A minibinder against a DUF1311 domain-containing protein

The starting design was a 74-residue minibinder that lay with its second and third helices against a largely helical surface of a DUF1311 domain-containing protein from Szabonella alba. All structures and binding effects described here were computed, and none has been tested by experiment.

Target sequence: MQAEITLCLEEERARADARLNEVYAEAMTALRAMDAALSPEDRGAEMALRAAQRNWIIFRDTACEAEGYLMRGGSGETMVVVGCQARLTEARIADLEILTETR

Starting binder sequence: MTAQEKFVESYKKEVEKIEEKVKNGELNKKDKIGYAAKMNSEVFKLIKKYKDDIEHKYALNDVLDKLFHVLFGM

Here is the predicted structure of the unmutated complex.
């Protein structure tokens, strides 16, 4: 029962990771286009997103590790960590989708 | 070689060593987070110090992106 739930959550996290990579690539394309329309001294959108994404990866994994400690030594620790990772990844996808909108 | 170019080359070599460790199964999740956080912090300071060297900034960002791809598939 818990092993089956954990496997489902890992599949959800993996699907979210794949979707995140797609949305991130779309957002990068949009921000590169934005920078191209700016003068060189005003550019920085692509670099800001690249830095933000690296920081977000560290945040997700460390925040979810902290949540997992609530269940340390129990059969639910992995379920909490993986569920947290999937949840935060879905939230990140939504945030990045804002950057893919053309204006 | 300029100092900036030496930093880029040094970090590229570091990423190569880390990649070999990943291939050999030598790094657990805590190790990967540690390498990512350490290099991310160090390289960010260099990007700020040499902010007007655009080519150097892109090269350092590319090195960091390679590291995160190697460690997390991102």
């Amino acid at each position: 029962m818990q092993a089956e739930i954990t496997l489902c959550l890992e599949e959800e996290r993996a699907r979210a990771d794949a979707r995140l990579n797609e949305v991130y690539a779309e957002a990068m394309t949009a921000l590169r286009a934005m920078d191209a329309a700016l003068s060189p001294e005003d550019r920085g959108a692509e670099m800001a997103l690249r830095a933000a994404q690296r920081n977000w990866i560290i945040f997700r994994d460390t925040a979810c590790e902290a949540e997992g400690y609530l269940m340390r030594g129990g059969s639910g620790e992995t379920m909490v960590v993986v569920g947290c990772q999937a949840r935060l990844t879905e939230a990140r996808i939504a945030d990045l989708e804002i950057l893919t909108e053309t204006r | 070689m300029t100092a900036q170019e030496k930093f880029v080359e040094s970090y590229k070599k570091e990423v190569e060593k880390i990649e070999e460790k990943v291939k050999n199964g030598e790094l657990n999740k805590k190790d990967k987070i540690g390498y990512a956080a350490k290099m991310n912090s160090e390289v960010f300071k260099l990007i700020k110090k040499y902010k007007d060297d655009i080519e150097h900034k892109y090269a350092l960002n590319d090195v960091l992106d390679k590291l995160f791809h190697v460690l997390f598939g991102m």

From the binder's second helix, Ile33 and Ala36 rested against target Asp61 and Ile58, respectively, and Asn40 hydrogen-bonded to target Asn55. On the third helix, Tyr58, Asn61, Asp62, Leu64 and Asp65 covered the target's Met47, Arg50 and Arg54. Farther along, binder Phe68, Phe72 and the terminal Met74 gathered around target Ile57.

The first step changed binder alanine 37 to methionine and was favored by the calculation. Alanine had only grazed target Ile58, whereas methionine reached from the second helix to pack against it, probably burying more of that hydrophobic side chain. Met37 entered the parent sequence, the best design so far and the basis for the next mutation.

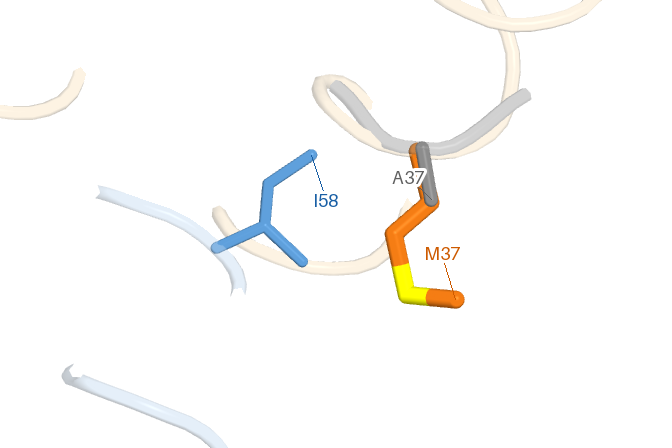
Binder alanine 37 to methionine beside target Ile58, with the old side chain in gray, the new one in orange and the target in blue. Dashes in these pictures mark polar contacts in a single prediction; the text follows the consensus of the predictions, so the two can differ.

Next, the neighboring alanine 36 was mutated to phenylalanine, and predicted affinity was far lower. The ring reached target Arg54 and Ile58, but the binder shifted, separating its Ile33 from target Asp61, Met37 from target Ile58 and Phe72 from target Ile57. There seemed to be too little room for a ring in the original pose, and alanine stayed.

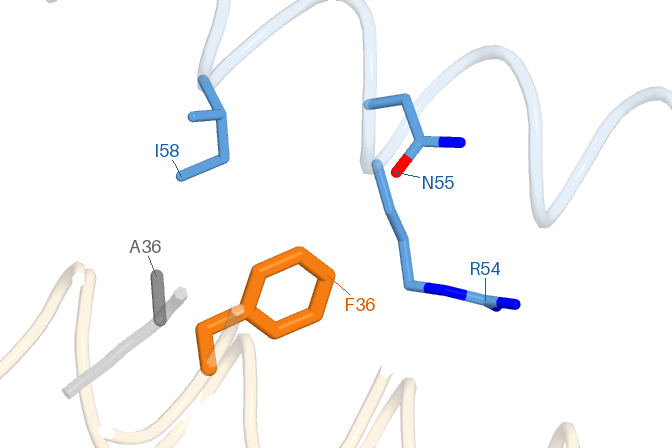
Binder alanine 36 to phenylalanine, with target Arg54, Asn55 and Ile58.

Changing binder isoleucine 33 to tyrosine together with asparagine 61 to glutamine was strongly disfavored by the calculation. In the parent sequence, Ile33 lay against target Asp61, while Asn61 touched target Met47 and hydrogen-bonded with Arg50 and Arg54. The mutant could not be placed reliably on the target, so its contacts offered no explanation and neither mutation could be singled out. Both were dropped.

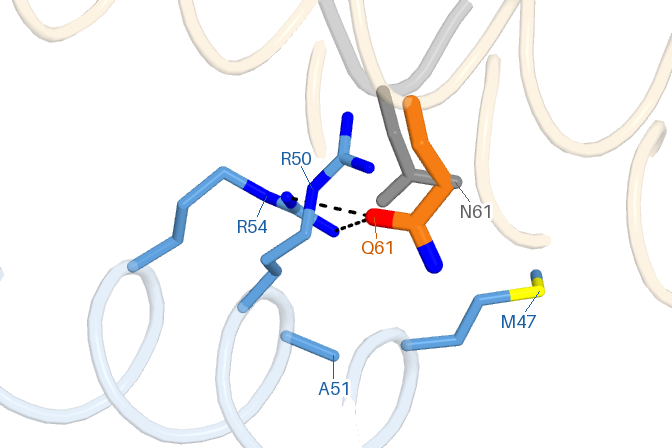
Binder asparagine 61 to glutamine, with target Met47, Arg50, Ala51 and Arg54.

A step combining binder lysine 57 to arginine with methionine 74 to lysine was predicted to destabilize the complex. Arg57 made fuller contact with target Met47, and Lys74 formed a salt bridge with target Asp17 and a hydrogen bond to Asn21. However, the methionine's packing against target Leu20 disappeared, as did a hydrogen bond from the backbone of binder Gly73 to target Asn21. The new polar contacts may not have repaid those losses, although the arginine could also have contributed. Neither mutation was kept.

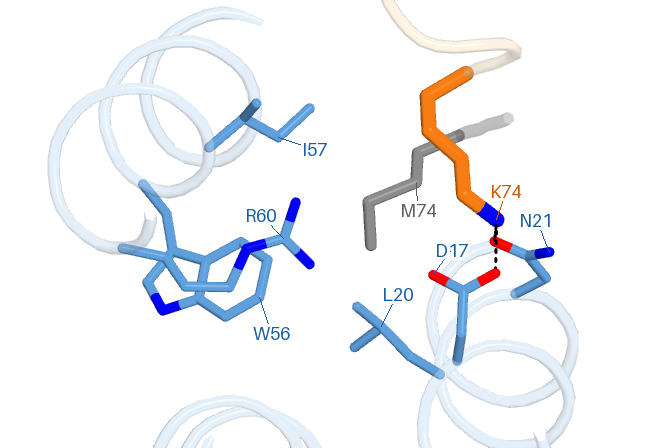
Binder methionine 74 to lysine, with nearby target residues including Asp17, Leu20, Asn21 and Ile57.

Mutating binder phenylalanine 68 to histidine lowered predicted affinity sharply. Phenylalanine had spanned target Arg54, Ile57 and Ile58 from the third helix, and the smaller, more polar ring no longer reached Ile57. Hydrogen bonds from binder Asn40 to target Asn55 and from binder Gly73 to target Asn21 also vanished. A large nonpolar group here appeared to help seat the wider interface, and Phe68 was retained.

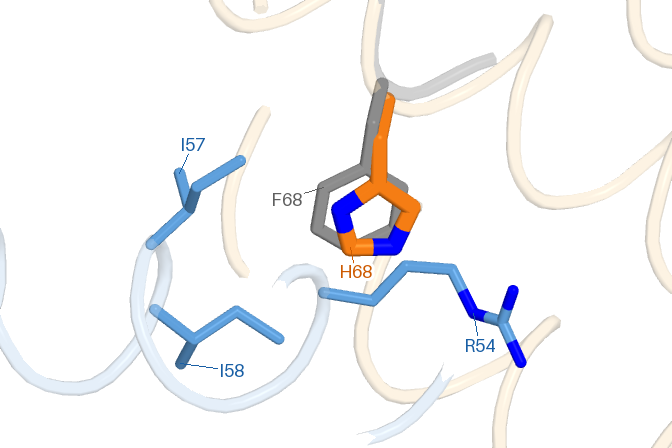
Binder phenylalanine 68 to histidine, with target Arg54, Ile57 and Ile58.

Binder methionine 37 to lysine, paired with asparagine 61 to glutamine, was disfavored by the calculation. Lysine still lay against target Ile58. Glutamine kept the hydrogen bond to target Arg54 but exchanged the backbone hydrogen bond with Arg50 for one to the main chain of target Met47. A charge beside a hydrophobic residue and a longer side chain at position 61 were both plausible costs, and the parent sequence was left unchanged.

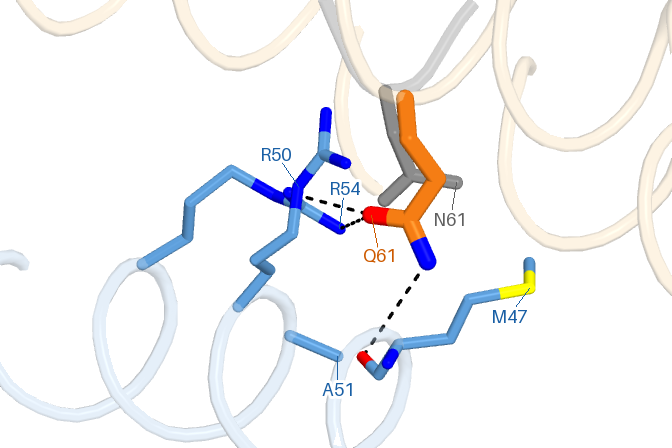
Binder asparagine 61 to glutamine, shown among target Met47, Arg50, Ala51 and Arg54.

With binder aspartate 65 mutated to glutamate, predicted affinity was lower. From the third helix, aspartate had formed salt bridges with target Arg50 and Arg54, but glutamate held only Arg50. Binder Asn40 gained a hydrogen bond to Arg54, evidently without making up the difference. Since the charge was the same, the extra methylene probably misplaced the carboxylate, and aspartate remained.

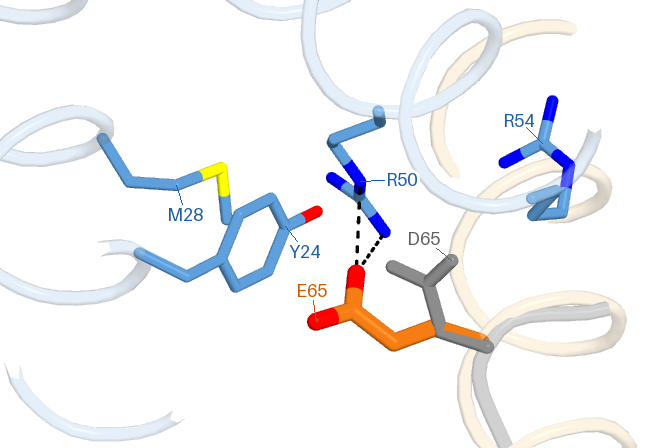
Binder aspartate 65 to glutamate, with target Tyr24, Met28, Arg50 and Arg54.

The following step, binder asparagine 61 to glutamate with phenylalanine 72 to tyrosine, was predicted to destabilize the complex. Glu61 formed a salt bridge with target Arg54 but gave up the backbone hydrogen bond with Arg50. Tyr72 stayed on target Ile57, while binder Met74 left target Leu20 and met Gln53. An added salt bridge thus did not guarantee a predicted gain. The cost could not be assigned to either mutation, and both were discarded.

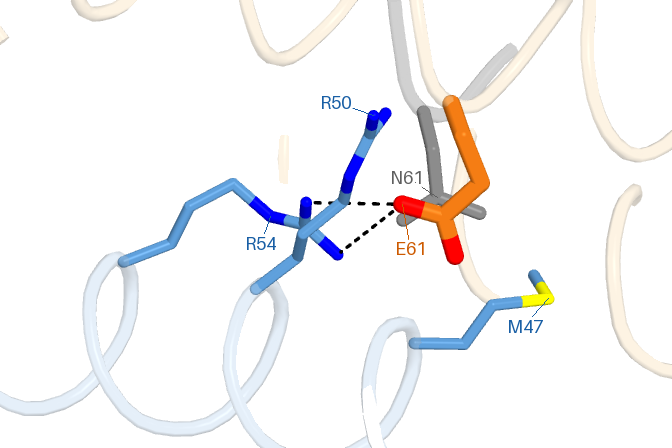
Binder asparagine 61 to glutamate, with target Met47, Arg50 and Arg54.

The calculation strongly disfavored binder alanine 36 to leucine. Alanine had sat at the edge of contact with target Ile58, and with leucine no dependable arrangement of the complex emerged. Together with the phenylalanine result, this suggested that a light contact can mark a tight space with no room to fill. Alanine was kept.

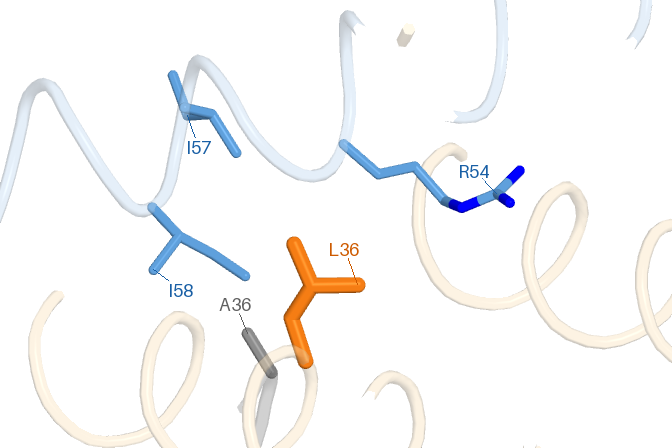
Binder alanine 36 to leucine, with target Arg54, Ile57 and Ile58.

Binder leucine 64 to methionine gave a lower predicted affinity and was not adopted. Either side chain packed against target Arg54, and the only contact lost was the distant hydrogen bond between binder Gly73 and target Asn21. The local contacts did not explain the result, though branched leucine may hold its shape better than flexible methionine.

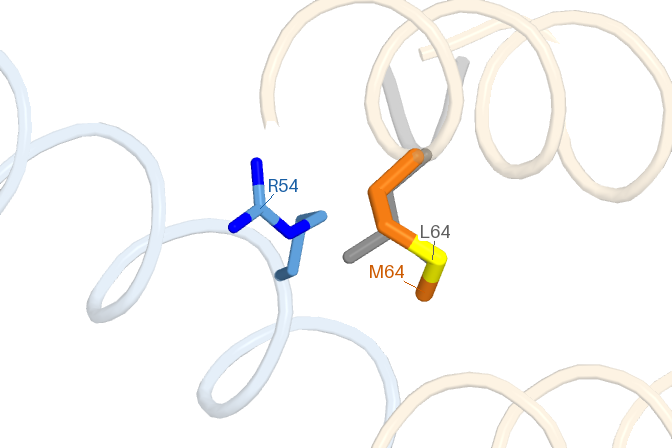
Binder leucine 64 to methionine beside target Arg54.

Mutation of binder asparagine 61 to serine was predicted to stabilize the complex. Serine preserved the contact with target Met47 and hydrogen-bonded to Arg50 and Arg54, whereas the earlier bond with Arg50 had involved the backbone. Elsewhere, binder Asn40 gained a hydrogen bond to target Arg54, and binder Ile47 came against target Met47. The compact hydroxyl side chain may have let the helices settle closer, consistent with the poorer predictions for every pair that lengthened this residue. Ser61 joined Met37 in the parent sequence.

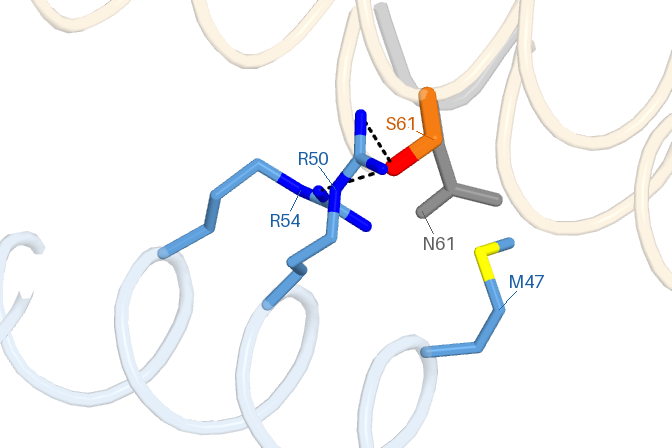
Binder asparagine 61 to serine, with target Met47, Arg50 and Arg54.

Changing binder isoleucine 47 to methionine and isoleucine 54 to lysine left predicted affinity essentially unchanged. Lys54, on the third helix, hydrogen-bonded to the backbone of target Pro40, where isoleucine had had no lasting partner. Meanwhile, the new methionine only brushed the target's Met47, and binder Asn40 lost its bond to target Arg54. Gains and losses may have canceled, and neither mutation was carried forward.

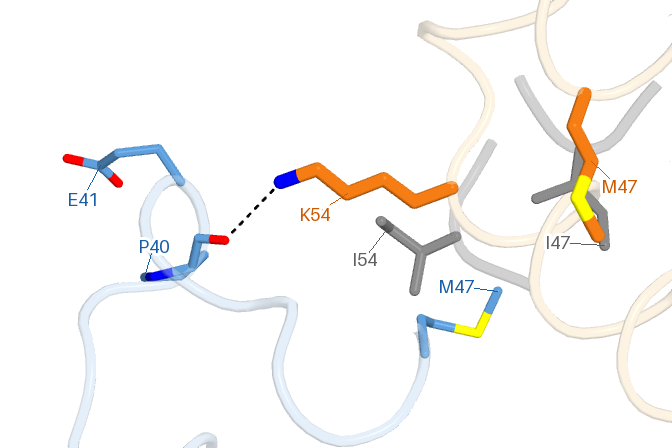
Binder isoleucine 54 to lysine and isoleucine 47 to methionine, with target Pro40, Glu41 and Met47.

Binder lysine 30 to arginine, made with aspartate 65 to asparagine, was predicted to destabilize the complex greatly. Arg30, on the second helix, turned a marginal contact with target Glu65 into a salt bridge. Neutral Asn65 still touched target Arg50 and hydrogen-bonded to Arg54, but the salt bridges there were gone, along with the hydrogen bonds from binder Ser61 to those arginines. Removal of the charge was the likelier cause, although it was not tested alone. The parent sequence stood.

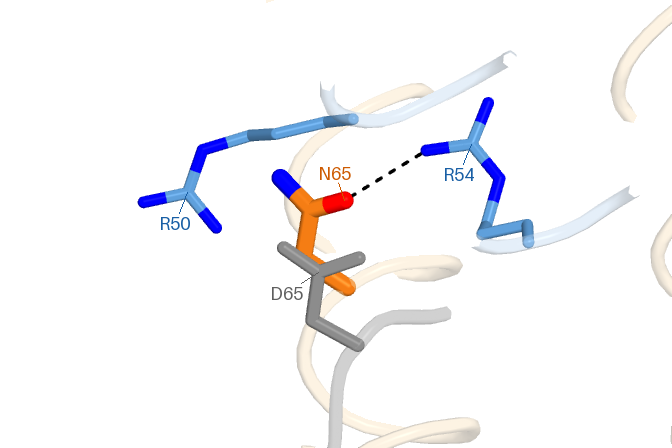
Binder aspartate 65 to asparagine, with target Arg50 and Arg54.

When binder phenylalanine 44 to glutamate was combined with methionine 74 to phenylalanine, predicted affinity was higher. Phe44 had made no consistent contact, whereas glutamate reached from the second helix to form a salt bridge with target Arg54. Phe74 maintained the packing against target Asp17, Leu20 and Ile57, and met Arg60 in place of Trp56. Better charge pairing, a better fit at the terminus or both could have been responsible. The parent sequence took up both mutations.

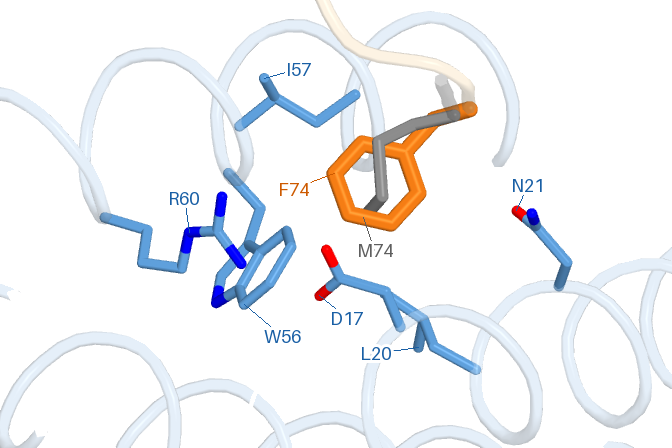
Binder methionine 74 to phenylalanine, with target residues including Asp17, Leu20, Trp56, Ile57 and Arg60.

Binder phenylalanine 68 to valine was disfavored by the calculation. Valine touched target Arg54 and Ile57 but fell short of Ile58. Binder Ile33 also moved from target Asp61 to Thr62, and binder Gly73 lost its bond to target Asn21. Like histidine, valine seemed unable to cover the whole patch, so nonpolar character alone was probably insufficient. Phenylalanine stayed.

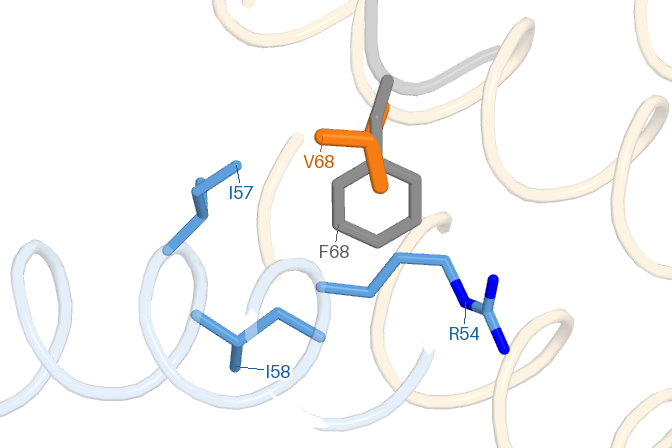
Binder phenylalanine 68 to valine, with target Arg54, Ile57 and Ile58.

Mutating binder phenylalanine 74 to isoleucine was roughly neutral in the calculation. Isoleucine retained target Asp17, Leu20 and Ile57 but not Arg60, while binder Tyr58 gained a contact with target Glu46. An aromatic ring therefore appeared unnecessary at the terminus, but with no clear advantage to the change, Phe74 remained.

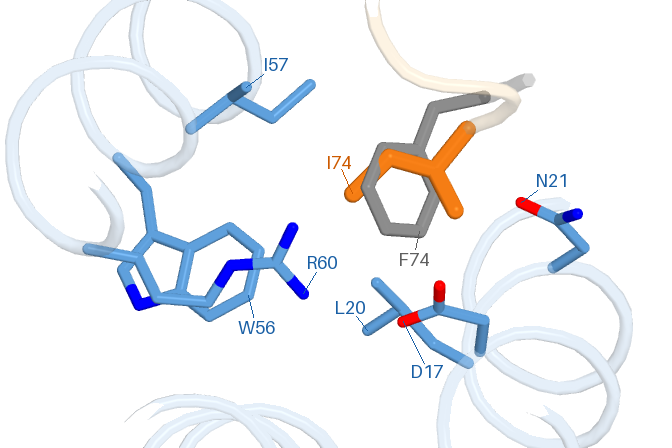
Binder phenylalanine 74 to isoleucine, with target residues including Asp17, Leu20, Ile57 and Arg60.

The best design overall carried alanine 37 to methionine, phenylalanine 44 to glutamate, asparagine 61 to serine and methionine 74 to phenylalanine. The calculation favored it by a wide margin over the starting design, and its interface was modeled with confidence.

Final binder sequence: MTAQEKFVESYKKEVEKIEEKVKNGELNKKDKIGYAMKMNSEVEKLIKKYKDDIEHKYALSDVLDKLFHVLFGF

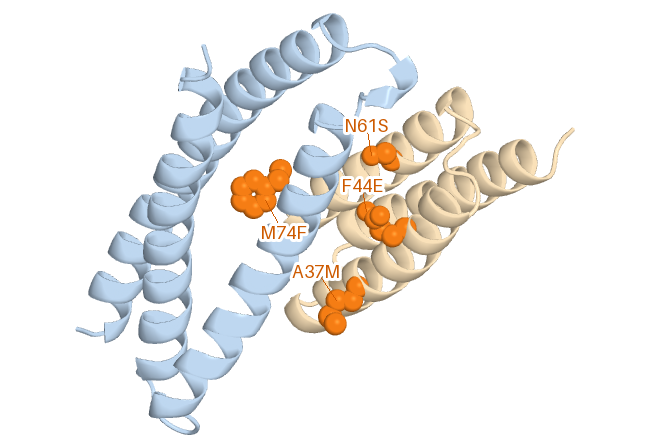
The whole final complex, with the target in pale blue, the binder in pale orange and the side chains that differ from the start as orange spheres.

Against this target, the predictions favored a binder that surrounded target Arg50 and Arg54 with well-placed acidic and polar groups. Binder position 65 did best as aspartate, which reached both arginines, and position 61 as a small serine. Binder Asn40, Asp62 and Glu44 completed this network, although Glu44 was only assessed alongside Phe74, and leucine was preferred to methionine at position 64.

On the target's Ile57, Ile58 and Leu20, the predictions favored hydrophobic cover: phenylalanine at binder position 68, methionine at 37, and a bulky nonpolar residue such as phenylalanine or isoleucine at 74. They argued against enlarging binder Ala36, shrinking Phe68 or lengthening Asp65. With less certainty, because the mutations came in pairs, they also argued against neutralizing Asp65, lengthening residue 61 or placing lysine at 37 or 74. New salt bridges accompanied a predicted gain only when the existing packing and the network around the target's arginines were largely preserved.